Biochemist: An arginine projects from a helix at this site, with another arginine, an aspartate and a lysine close by. The target is listed as the aspartate carbamoyltransferase catalytic chain from Burkholderiaceae, possibly just one domain, and the binder is an antibody Fv.

Target sequence: MASNMKLFRATQQTLLREAMSQLEMTREEFAARLSVSRRTLDKWLLPSESSDFRALPEMGRAYIQEILTWHSVDSSASNR

Starting Fv: VH: EVQLQQSGPGLVKPSQTLSLTCAISGDSITNFDYSWNWIRQSPSRGLEWLGRTEWDWGPHNDYAVSVKSRITINPDTSKNQFSLQLNSVTPEDTAVYYCARSDYYSDSDYSSEALAVWGQGTMVTVSS VL: QAVVTQPASVSGSPGQSITISCTGTSSDVRELDYVSWYQQHPGKAPKLIIYEVSKRPSGISYRFSGSKSGNTASLTISGLQAEDEANYYCSSGPFKVSFGGGTKVTVL

This is the structural model for those sequences.
């Protein structure tokens, strides 16, 4: 399992893609999980140099990292 | 049923600010499934998207490059309206102005959008 | 700076099919995955008739169909009728909307 500490310093695009991968969610499912529009998630995933790029707020990054932390705990418990 | 009702003056003098309002009924400006746009149309440029406002973890605005230095779009959540302000107008800004709601359609890698609901249009003439 | 281009006019006789092209100016053909088409009669606001290349909103006649091949999206109007005489605009995305120059359809 990838270290969630490595994701702390990742770009927002890496964090978001890895989160969707670990949670096994589509973009639609992940946007719903975060209570944001699919459009905002798509803009968060754009390259940082794009004119349509939208920065992930710092509290949003922290929220996603918290989600991944609890998912990791739950997955470890279920595998026991 | 969603309806968009436009209001604002139809005549503006050069160098002044064009101001229009779009009132939303049947939906909320804070519904993050949608965005709220201004478009204009003139014989010389056809349809031209000017910008949008959307409410998604707070307000966000996007503007067309051609007008970015002069345009402001403001949501008013208490009145369920959004406005257009275009500064320093010239006769080249003479057009029919429309507000429109973008509907959001998801697929594969990106969502698509389409301007599904339109206001009635406001003819704005920029003239001395 | 337009992302898409359209012919200025297309004409056809009643009952015929016509096709309007919307050609991308970018090498990324995926921008045409988001093409929408709008019909506008004189004095009226544009009306959405096709979204996401080929999908019709509720209430739009199946005589209107959309498709894409390579760098070109197409609107086809089958069984052409006098009421189809209007201007037609394509638009591209995602995010910032770019309209084509419009195509005037004349029914002969």
């Amino acid at each position: 399992m990838a270290s969630n500490m490595k994701l702390f310093r990742a770009t927002q695009q890496t964090l978001l893609r890895e989160a969707m991968s670990q949670l096994e969610m589509t973009r639609e499912e992940f946007a719903a999980r975060l209570s944001v529009s699919r459009r905002t998630l798509d803009k968060w995933l754009l390259p940082s140099e794009s004119s349509d790029f939208r920065a992930l707020p710092e509290m949003g990054r922290a929220y996603i990292q918290e989600i991944l932390t609890w998912h990791s705990v739950d997955s470890s418990a279920s595998n026991r | 049923e969603v309806q968009l009702q436009q209001s604002g003056p139809g005549l503006v003098k050069p160098s002044q600010t064009l101001s229009l309002t779009c009132a939303i009924s049947g939906d909320s400006i804070t519904n993050f499934d949608y965005s709220w746009n201004w478009i204009r149309q003139s014989p010389s440029r056809g349809l031209e998207w000017l910008g949008r406002t959307e409410w998604d973890w707070g307000p966000h605005n996007d503007y067309a490059v051609s007008v970015k230095s002069r345009i402001t779009i403001n949501p008013d959540t208490s009145k369920n309206q959004f406005s257009l302000q275009l500064n320093s107008v010239t006769p080249e800004d003479t057009a029919v102005y429309y507000c429109a709601r973008s509907d959001y359609y998801s697929d594969s890698d990106y969502s698509s959008e389409a301007l599904a609901v339109w206001g009635q249009g406001t003819m704005v003439t920029v003239s001395s | 700076q337009a992302v898409v281009t359209q012919p200025a006019s297309v004409s056809g006789s009643p009952g015929q099919s016509i096709t309007i092209s919307c050609t991308g100016t970018s090498s990324d053909v995926r921008e045409l995955d988001y093409v929408s088409w709008y019909q506008q009669h004189p004095g009226k606001a544009p009306k959405l008739i096709i979204y996401e290349v080929s999908k019709r909103p509720s209430g739009i006649s199946y005589r209107f169909s959309g498709s894409k091949s390579g760098n070109t999206a197409s609107l086809t109007i089958s069984g052409l009728q006098a009421e189809d005489e209007a201007n037609y605009y394509c638009s591209s995305g995602p995010f910032k909307v770019s309209f084509g120059g419009g195509t005037k359809v004349t029914v002969l």

Structural biologist: That arginine is Arg39. Numbering runs sequentially along each chain, and residues without a VH or VL label belong to the target. Every complex we discuss is a computed model, and every outcome is a prediction rather than a measurement. Each step is compared with the incumbent, the best design so far.

Biochemist: Begin with VH Glu113Asn, in CDR-H3, where the glutamate forms a salt bridge with Arg39.

Structural biologist: Predicted binding is weaker, so the starting design remains the incumbent. The variant cannot be placed reliably, but asparagine is shorter and neutral, so the loss of that charge pair is a likely cause.

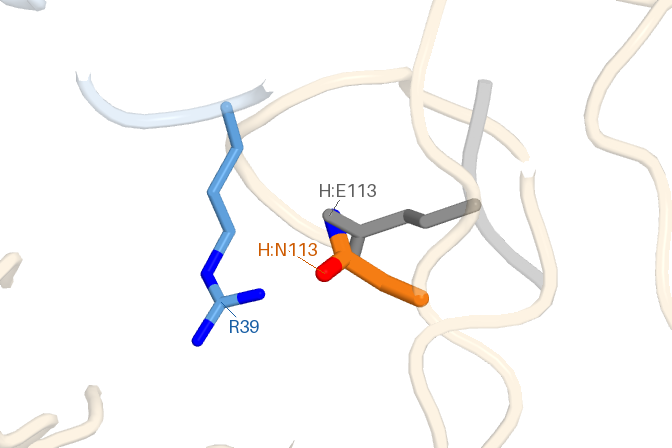
VH Glu113Asn near Arg39, with the old side chain gray, the new one orange and target residues blue. Each close-up shows one of several predicted models, with close polar atoms joined by dashes; the text counts only contacts that most of the models share.

Biochemist: What about VH Trp57Phe, in CDR-H2? The tryptophan lies against Leu34, Val36, Trp44, Pro57 and Gly60, and hydrogen-bonds to the backbone of Leu34 and Ser35.

Structural biologist: Predicted affinity is far lower, and the tryptophan stays. No trustworthy binding geometry emerges. Phenylalanine is smaller and lacks the indole NH, so it probably neither fills this hydrophobic patch nor bonds to its edge.

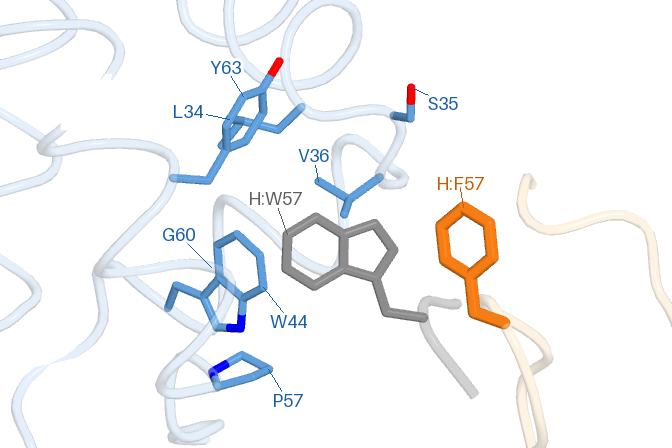
VH Trp57Phe with Leu34, Ser35, Val36, Trp44, Pro57, Gly60 and Tyr63.

Biochemist: Next door is VH Asp56Leu. The aspartate rests against Val36 and Ser37, hydrogen-bonding to Thr40 and to both the side chain and backbone of Ser37.

Structural biologist: This is predicted to weaken binding greatly, and it is dropped. The model leaves the variant's position uncertain. Ser37 and Thr40 offer polar groups where a helix begins, which suits a carboxylate, whereas leucine would presumably cover them without satisfying them.

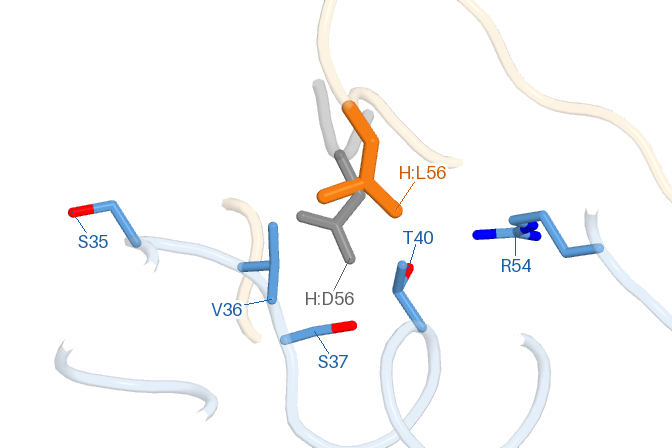
VH Asp56Leu laid onto the earlier design's pose, with Ser35, Val36, Ser37, Thr40 and Arg54.

Biochemist: And VH Ser35His, in CDR-H1, where the serine only grazes Arg39?

Structural biologist: Predicted binding is much weaker, so the serine stays. There is no dependable arrangement to inspect, but a bulky ring may crowd Arg39 or the antibody loops around it. A faint contact need not mean spare room.

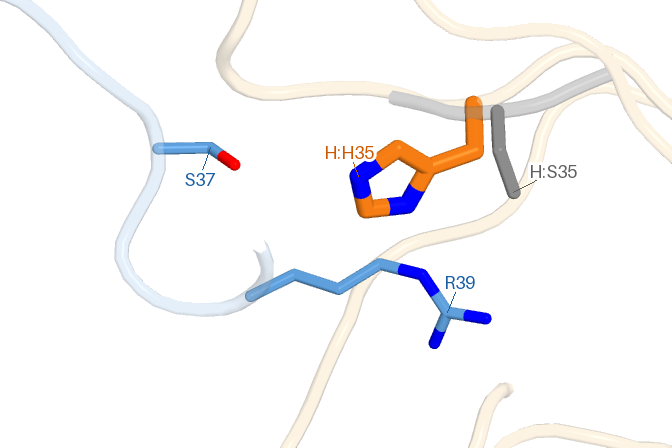
VH Ser35His near Ser37 and Arg39.

Biochemist: VH Trp57Gln returns to the tryptophan on the patch around Leu34 and Trp44. What does a polar side chain do there?

Structural biologist: It is predicted to weaken binding sharply, and the incumbent stands. Again the docking is unresolved. Glutamine can donate hydrogen bonds but has no broad nonpolar face, which suggests that a donor alone is insufficient.

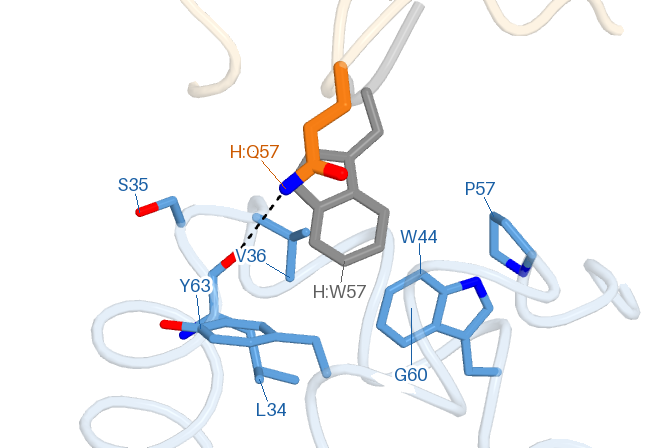
VH Trp57Gln with Leu34, Ser35, Val36, Trp44, Pro57, Gly60 and Tyr63.

Biochemist: How about VL Val97Pro? That CDR-L3 valine has no consistent contact with the target.

Structural biologist: Predicted binding is stronger, and this becomes the incumbent. The proline makes no lasting contact either, so contacts don't explain the gain. It might stiffen the loop carrying VL Phe95 and VL Lys96, which both reach the target.

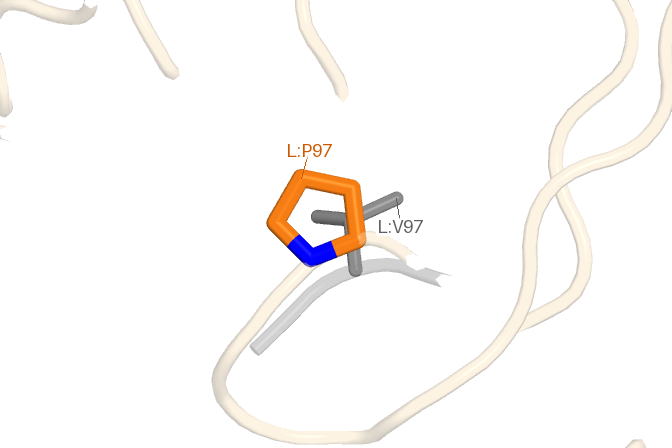
VL Val97Pro, with no target residue close enough to draw.

Biochemist: Then VH Tyr110Phe, in CDR-H3. The tyrosine just brushes Arg38.

Structural biologist: Predicted affinity is higher, and the mutation is carried forward. The phenylalanine has no persistent target contact, but other residues shift. VH Asp33 gains a backbone hydrogen bond with Arg39, while VH Glu54 settles against Arg39 and pairs with Lys43. Meanwhile VH Asp62 loses salt bridges to Lys43 and Arg54, and VL Phe95 leaves Asp42. The benefit may be indirect, through a better fit around Arg39.

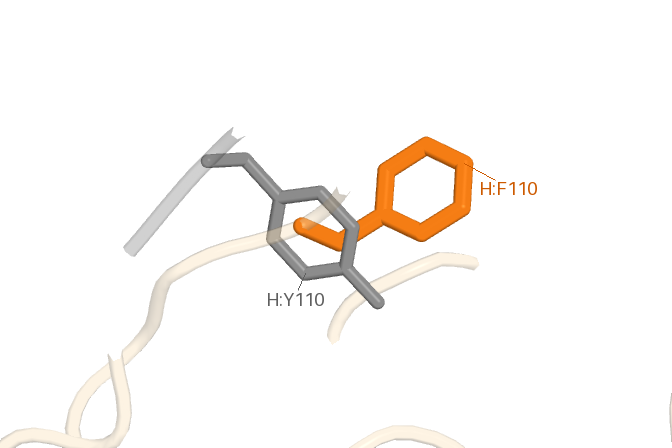
VH Tyr110Phe, with the old binder laid onto the new pose and no target residue close enough to draw.

Biochemist: VH Tyr104Phe is the same exchange elsewhere in that loop. This tyrosine lies along Arg38, Arg39 and Asp42, and hydrogen-bonds to Asp42.

Structural biologist: Here predicted binding is weaker, so the tyrosine stays. Phenylalanine touches only Arg39. The loop finds other contacts, including VH Phe110 against Asp42, but VH Asp33, VH Glu54 and VH Glu113 each lose a contact with Arg39. The hydroxyl probably anchors the ring by bonding to Asp42.

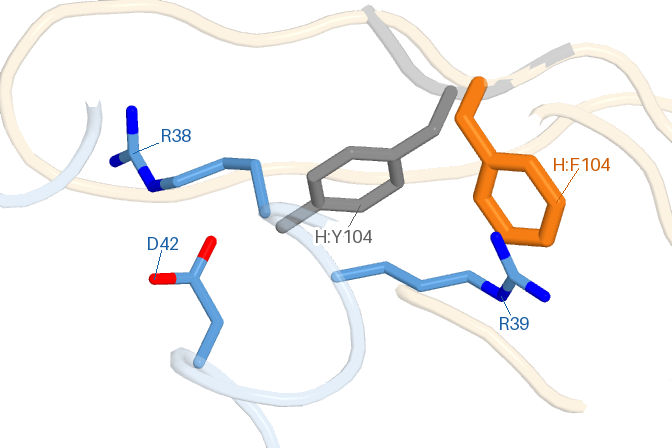
VH Tyr104Phe with Arg38, Arg39 and Asp42.

Biochemist: What happens with VL Pro94Arg, in CDR-L3? The proline doesn't regularly touch the target.

Structural biologist: It is predicted to strengthen binding and joins the incumbent. The arginine forms a salt bridge with Asp42. Although the site is largely basic, a long, positively charged side chain can reach this acidic spot, and the added pair plausibly explains the gain.

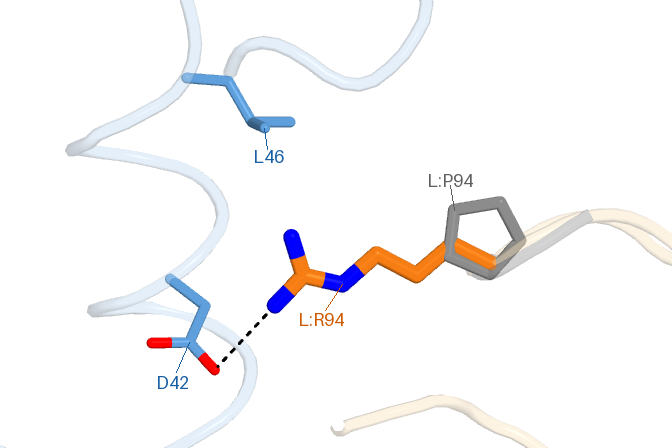
VL Pro94Arg with Asp42 and Leu46.

Biochemist: Now VH Glu113Asp. In the incumbent, the glutamate both leans against Arg39 and forms a salt bridge with it.

Structural biologist: Predicted affinity is about the same, and the incumbent is retained. Aspartate keeps both interactions, although VH Phe32 loses a backbone hydrogen bond to Arg39 and VH Glu54 loses its contact and salt bridge there. Charge appears to matter more than exact length.

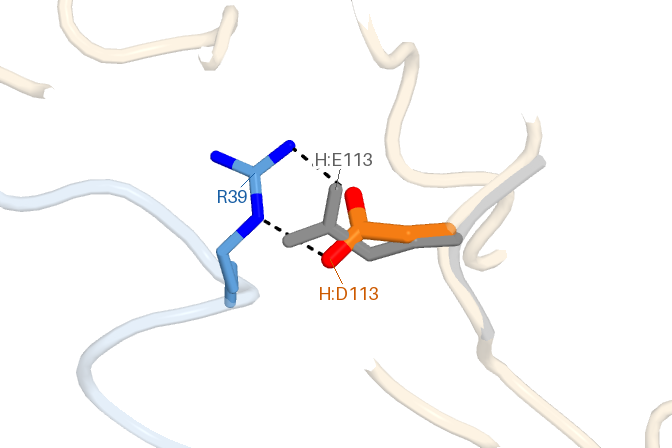
VH Glu113Asp beside Arg39.

Biochemist: VH Tyr104Phe comes up again, now with VL Arg94 present. The tyrosine still contacts Arg38 and Arg39 and hydrogen-bonds to Asp42.

Structural biologist: Predicted affinity is lower, and the mutation is set aside. The ring keeps both arginines this time but loses Asp42. VH Ser111 picks up a hydrogen bond to Asp42, while VH Asp56 loses a salt bridge with Arg39. Other partners for Asp42 apparently don't replace the tyrosine's hydroxyl.

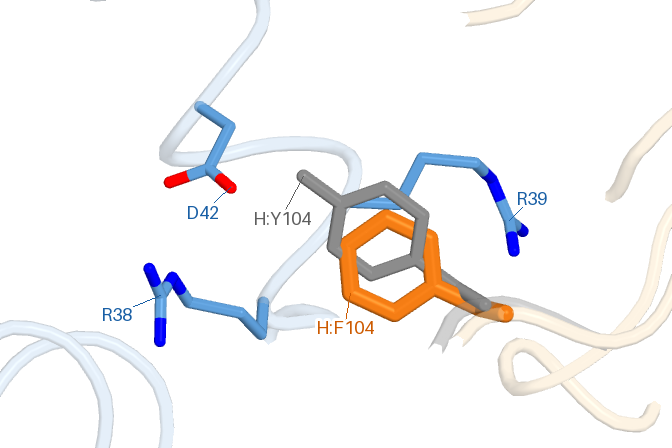
VH Tyr104Phe in the updated design, with Arg38, Arg39 and Asp42.

Biochemist: And VL Leu32Met, at a CDR-L1 position without any sustained target contact?

Structural biologist: Predicted binding is essentially unchanged, so leucine stays. Methionine doesn't engage the target either, as one might expect when similar hydrophobic residues trade places outside the contact surface.

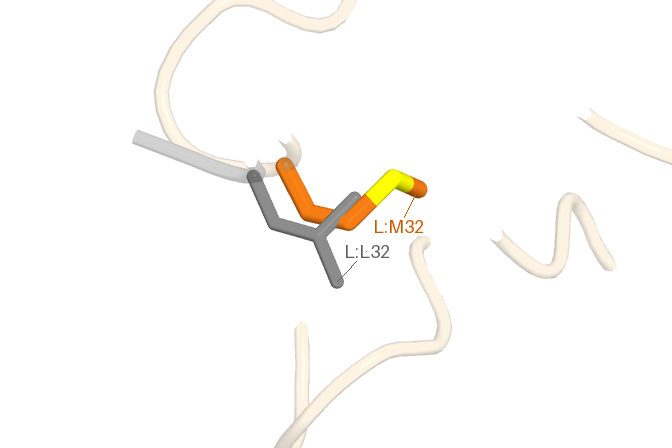
VL Leu32Met, with no target residue near enough to show.

Biochemist: VH Trp55Leu changes another CDR-H2 tryptophan, one with no stable hold on the target.

Structural biologist: Predicted affinity holds roughly level, and the incumbent stands. Leucine also makes no regular contact. Unlike VH Trp57, this large ring seems to contribute little, despite sharing the same loop.

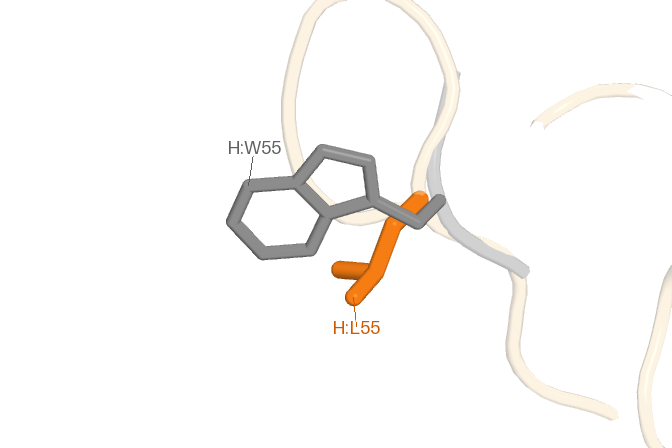
VH Trp55Leu, with no target residue near enough to show.

Biochemist: What about VH Tyr104His? It puts a polar ring where tyrosine lies along Arg38 and Arg39 and bonds to Asp42.

Structural biologist: That is predicted to weaken binding and isn't kept. Histidine contacts both arginines but not Asp42, which again gains a bond from VH Ser111. Histidine can donate a hydrogen bond, but it is probably too short to make the tyrosine's.

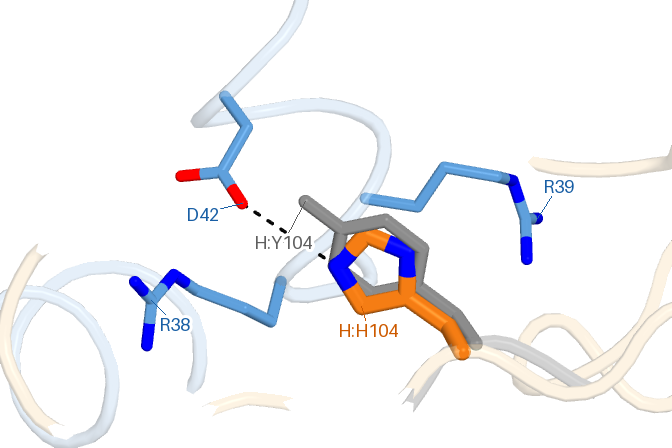
VH Tyr104His with Arg38, Arg39 and Asp42.

Biochemist: VH Glu113Gln keeps the shape of the glutamate paired with Arg39 while removing its charge.

Structural biologist: Predicted binding is weaker, so glutamate stays. Glutamine no longer holds on to the target. Arg39 gains hydrogen bonds with VH Ser35 and the VH Tyr34 backbone, but loses interactions with VH Asp33, VH Glu54 and VH Asp56. Set beside the aspartate result, this suggests that the negative charge positions Arg39 among its partners.

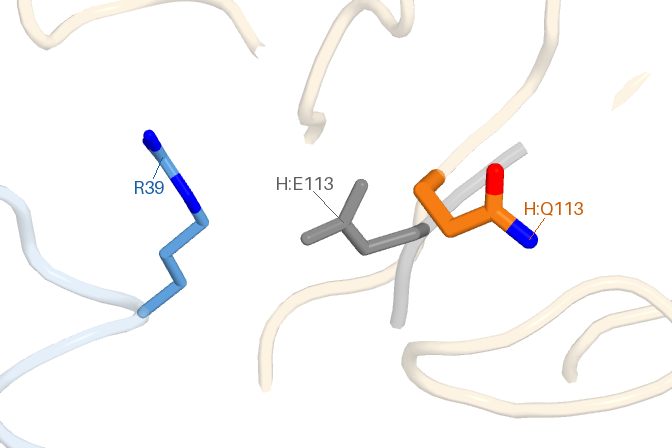
VH Glu113Gln near Arg39.

Biochemist: And VH Glu113Trp, replacing that same salt bridge partner of Arg39 with an aromatic ring?

Structural biologist: Predicted affinity is lower, and the incumbent is unchanged. Tryptophan can stack against arginine, but here it makes no durable target contact. The same three Arg39 interactions disappear as with glutamine. New contacts, including VH Asp62 with Arg54 and VL Phe95 with Leu46, seemingly cannot offset the missing charge.

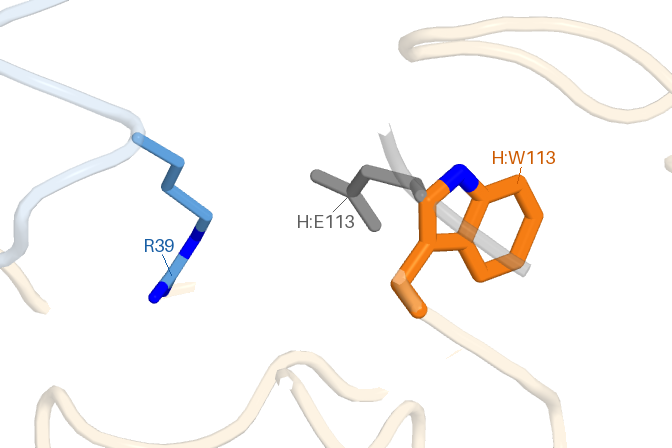
VH Glu113Trp near Arg39.

Biochemist: VH Tyr104Glu places an acid where the tyrosine touches Arg38 and Arg39 and hydrogen-bonds to Asp42. How does it fare?

Structural biologist: It is predicted to weaken binding, so tyrosine remains. Glutamate does form a salt bridge with Arg39, rest against Arg38 and hydrogen-bond to the backbone of both. However, it loses Asp42, and VH Asp56 gives up its Arg39 salt bridge and some Ser37 contact. The new acid may merely compete for Arg39. All three replacements here lack the bond to Asp42, making that the likeliest shared cause.

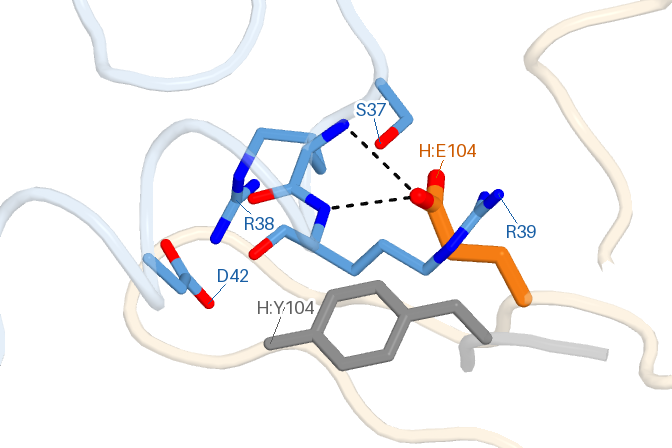
VH Tyr104Glu with Ser37, Arg38, Arg39 and Asp42.

Biochemist: What does VH Trp57Phe do in the present incumbent? The tryptophan still bonds to the Leu34 and Ser35 backbone, and its patch now includes Tyr63.

Structural biologist: Predicted binding is weaker, and the tryptophan is retained. Phenylalanine only skims Ser35 and Val36, losing the backbone bonds and the broad hydrophobic contact. VH Asp56 also loosens from Ser37 and Arg39, and VL Phe95 from Arg39. This supports the idea that the indole anchors its neighbors too.

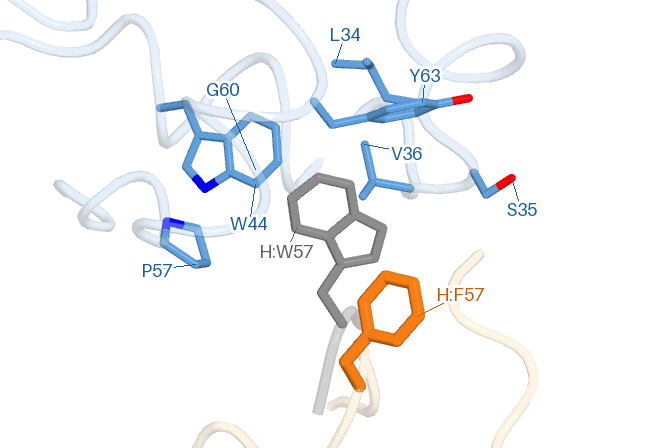
VH Trp57Phe in the updated design, with Leu34, Ser35, Val36, Trp44, Pro57, Gly60 and Tyr63.

Biochemist: Which design comes out best overall?

Structural biologist: The one carrying VL Val97Pro, VH Tyr110Phe and VL Pro94Arg. Its predicted binding is far stronger than the starting design's, though confidence in the modeled interface is only moderate.

Final Fv: VH: EVQLQQSGPGLVKPSQTLSLTCAISGDSITNFDYSWNWIRQSPSRGLEWLGRTEWDWGPHNDYAVSVKSRITINPDTSKNQFSLQLNSVTPEDTAVYYCARSDYYSDSDFSSEALAVWGQGTMVTVSS VL: QAVVTQPASVSGSPGQSITISCTGTSSDVRELDYVSWYQQHPGKAPKLIIYEVSKRPSGISYRFSGSKSGNTASLTISGLQAEDEANYYCSSGRFKPSFGGGTKVTVL

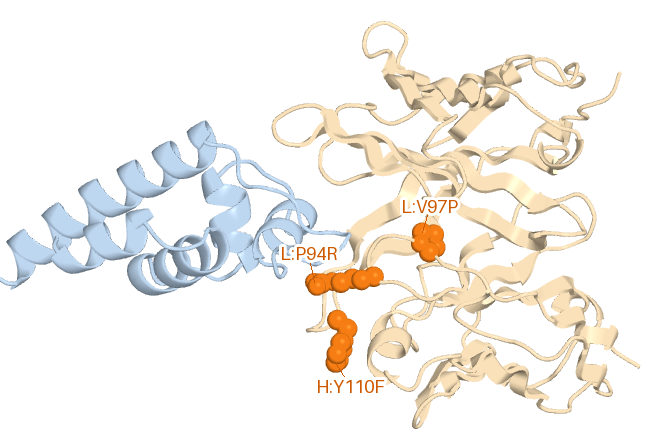
The final complex, with the target pale blue, the binder pale orange and side chains that differ from the start as orange spheres.

Biochemist: So what does this target want from a binder?

Structural biologist: The predictions favor acids around Arg39: glutamate or aspartate at VH 113, alongside VH Glu54 and VH Asp56, which also bonds to Ser37 and Thr40. They favor tryptophan at VH 57, covering the hydrophobic patch while bonding to backbone. Asp42 is best served by tyrosine at VH 104 together with arginine at VL 94. VL Phe95 against Arg39 and Lys43, and VL Lys96 paired with Asp52, add further contacts, though neither is varied here. Proline at VL 97 and phenylalanine at VH 110 seem to help indirectly.

The predictions argue against neutralizing VH 113, shrinking VH 57, making VH 56 hydrophobic, enlarging VH 35, or giving up the bond from VH 104 to Asp42, even for another salt bridge.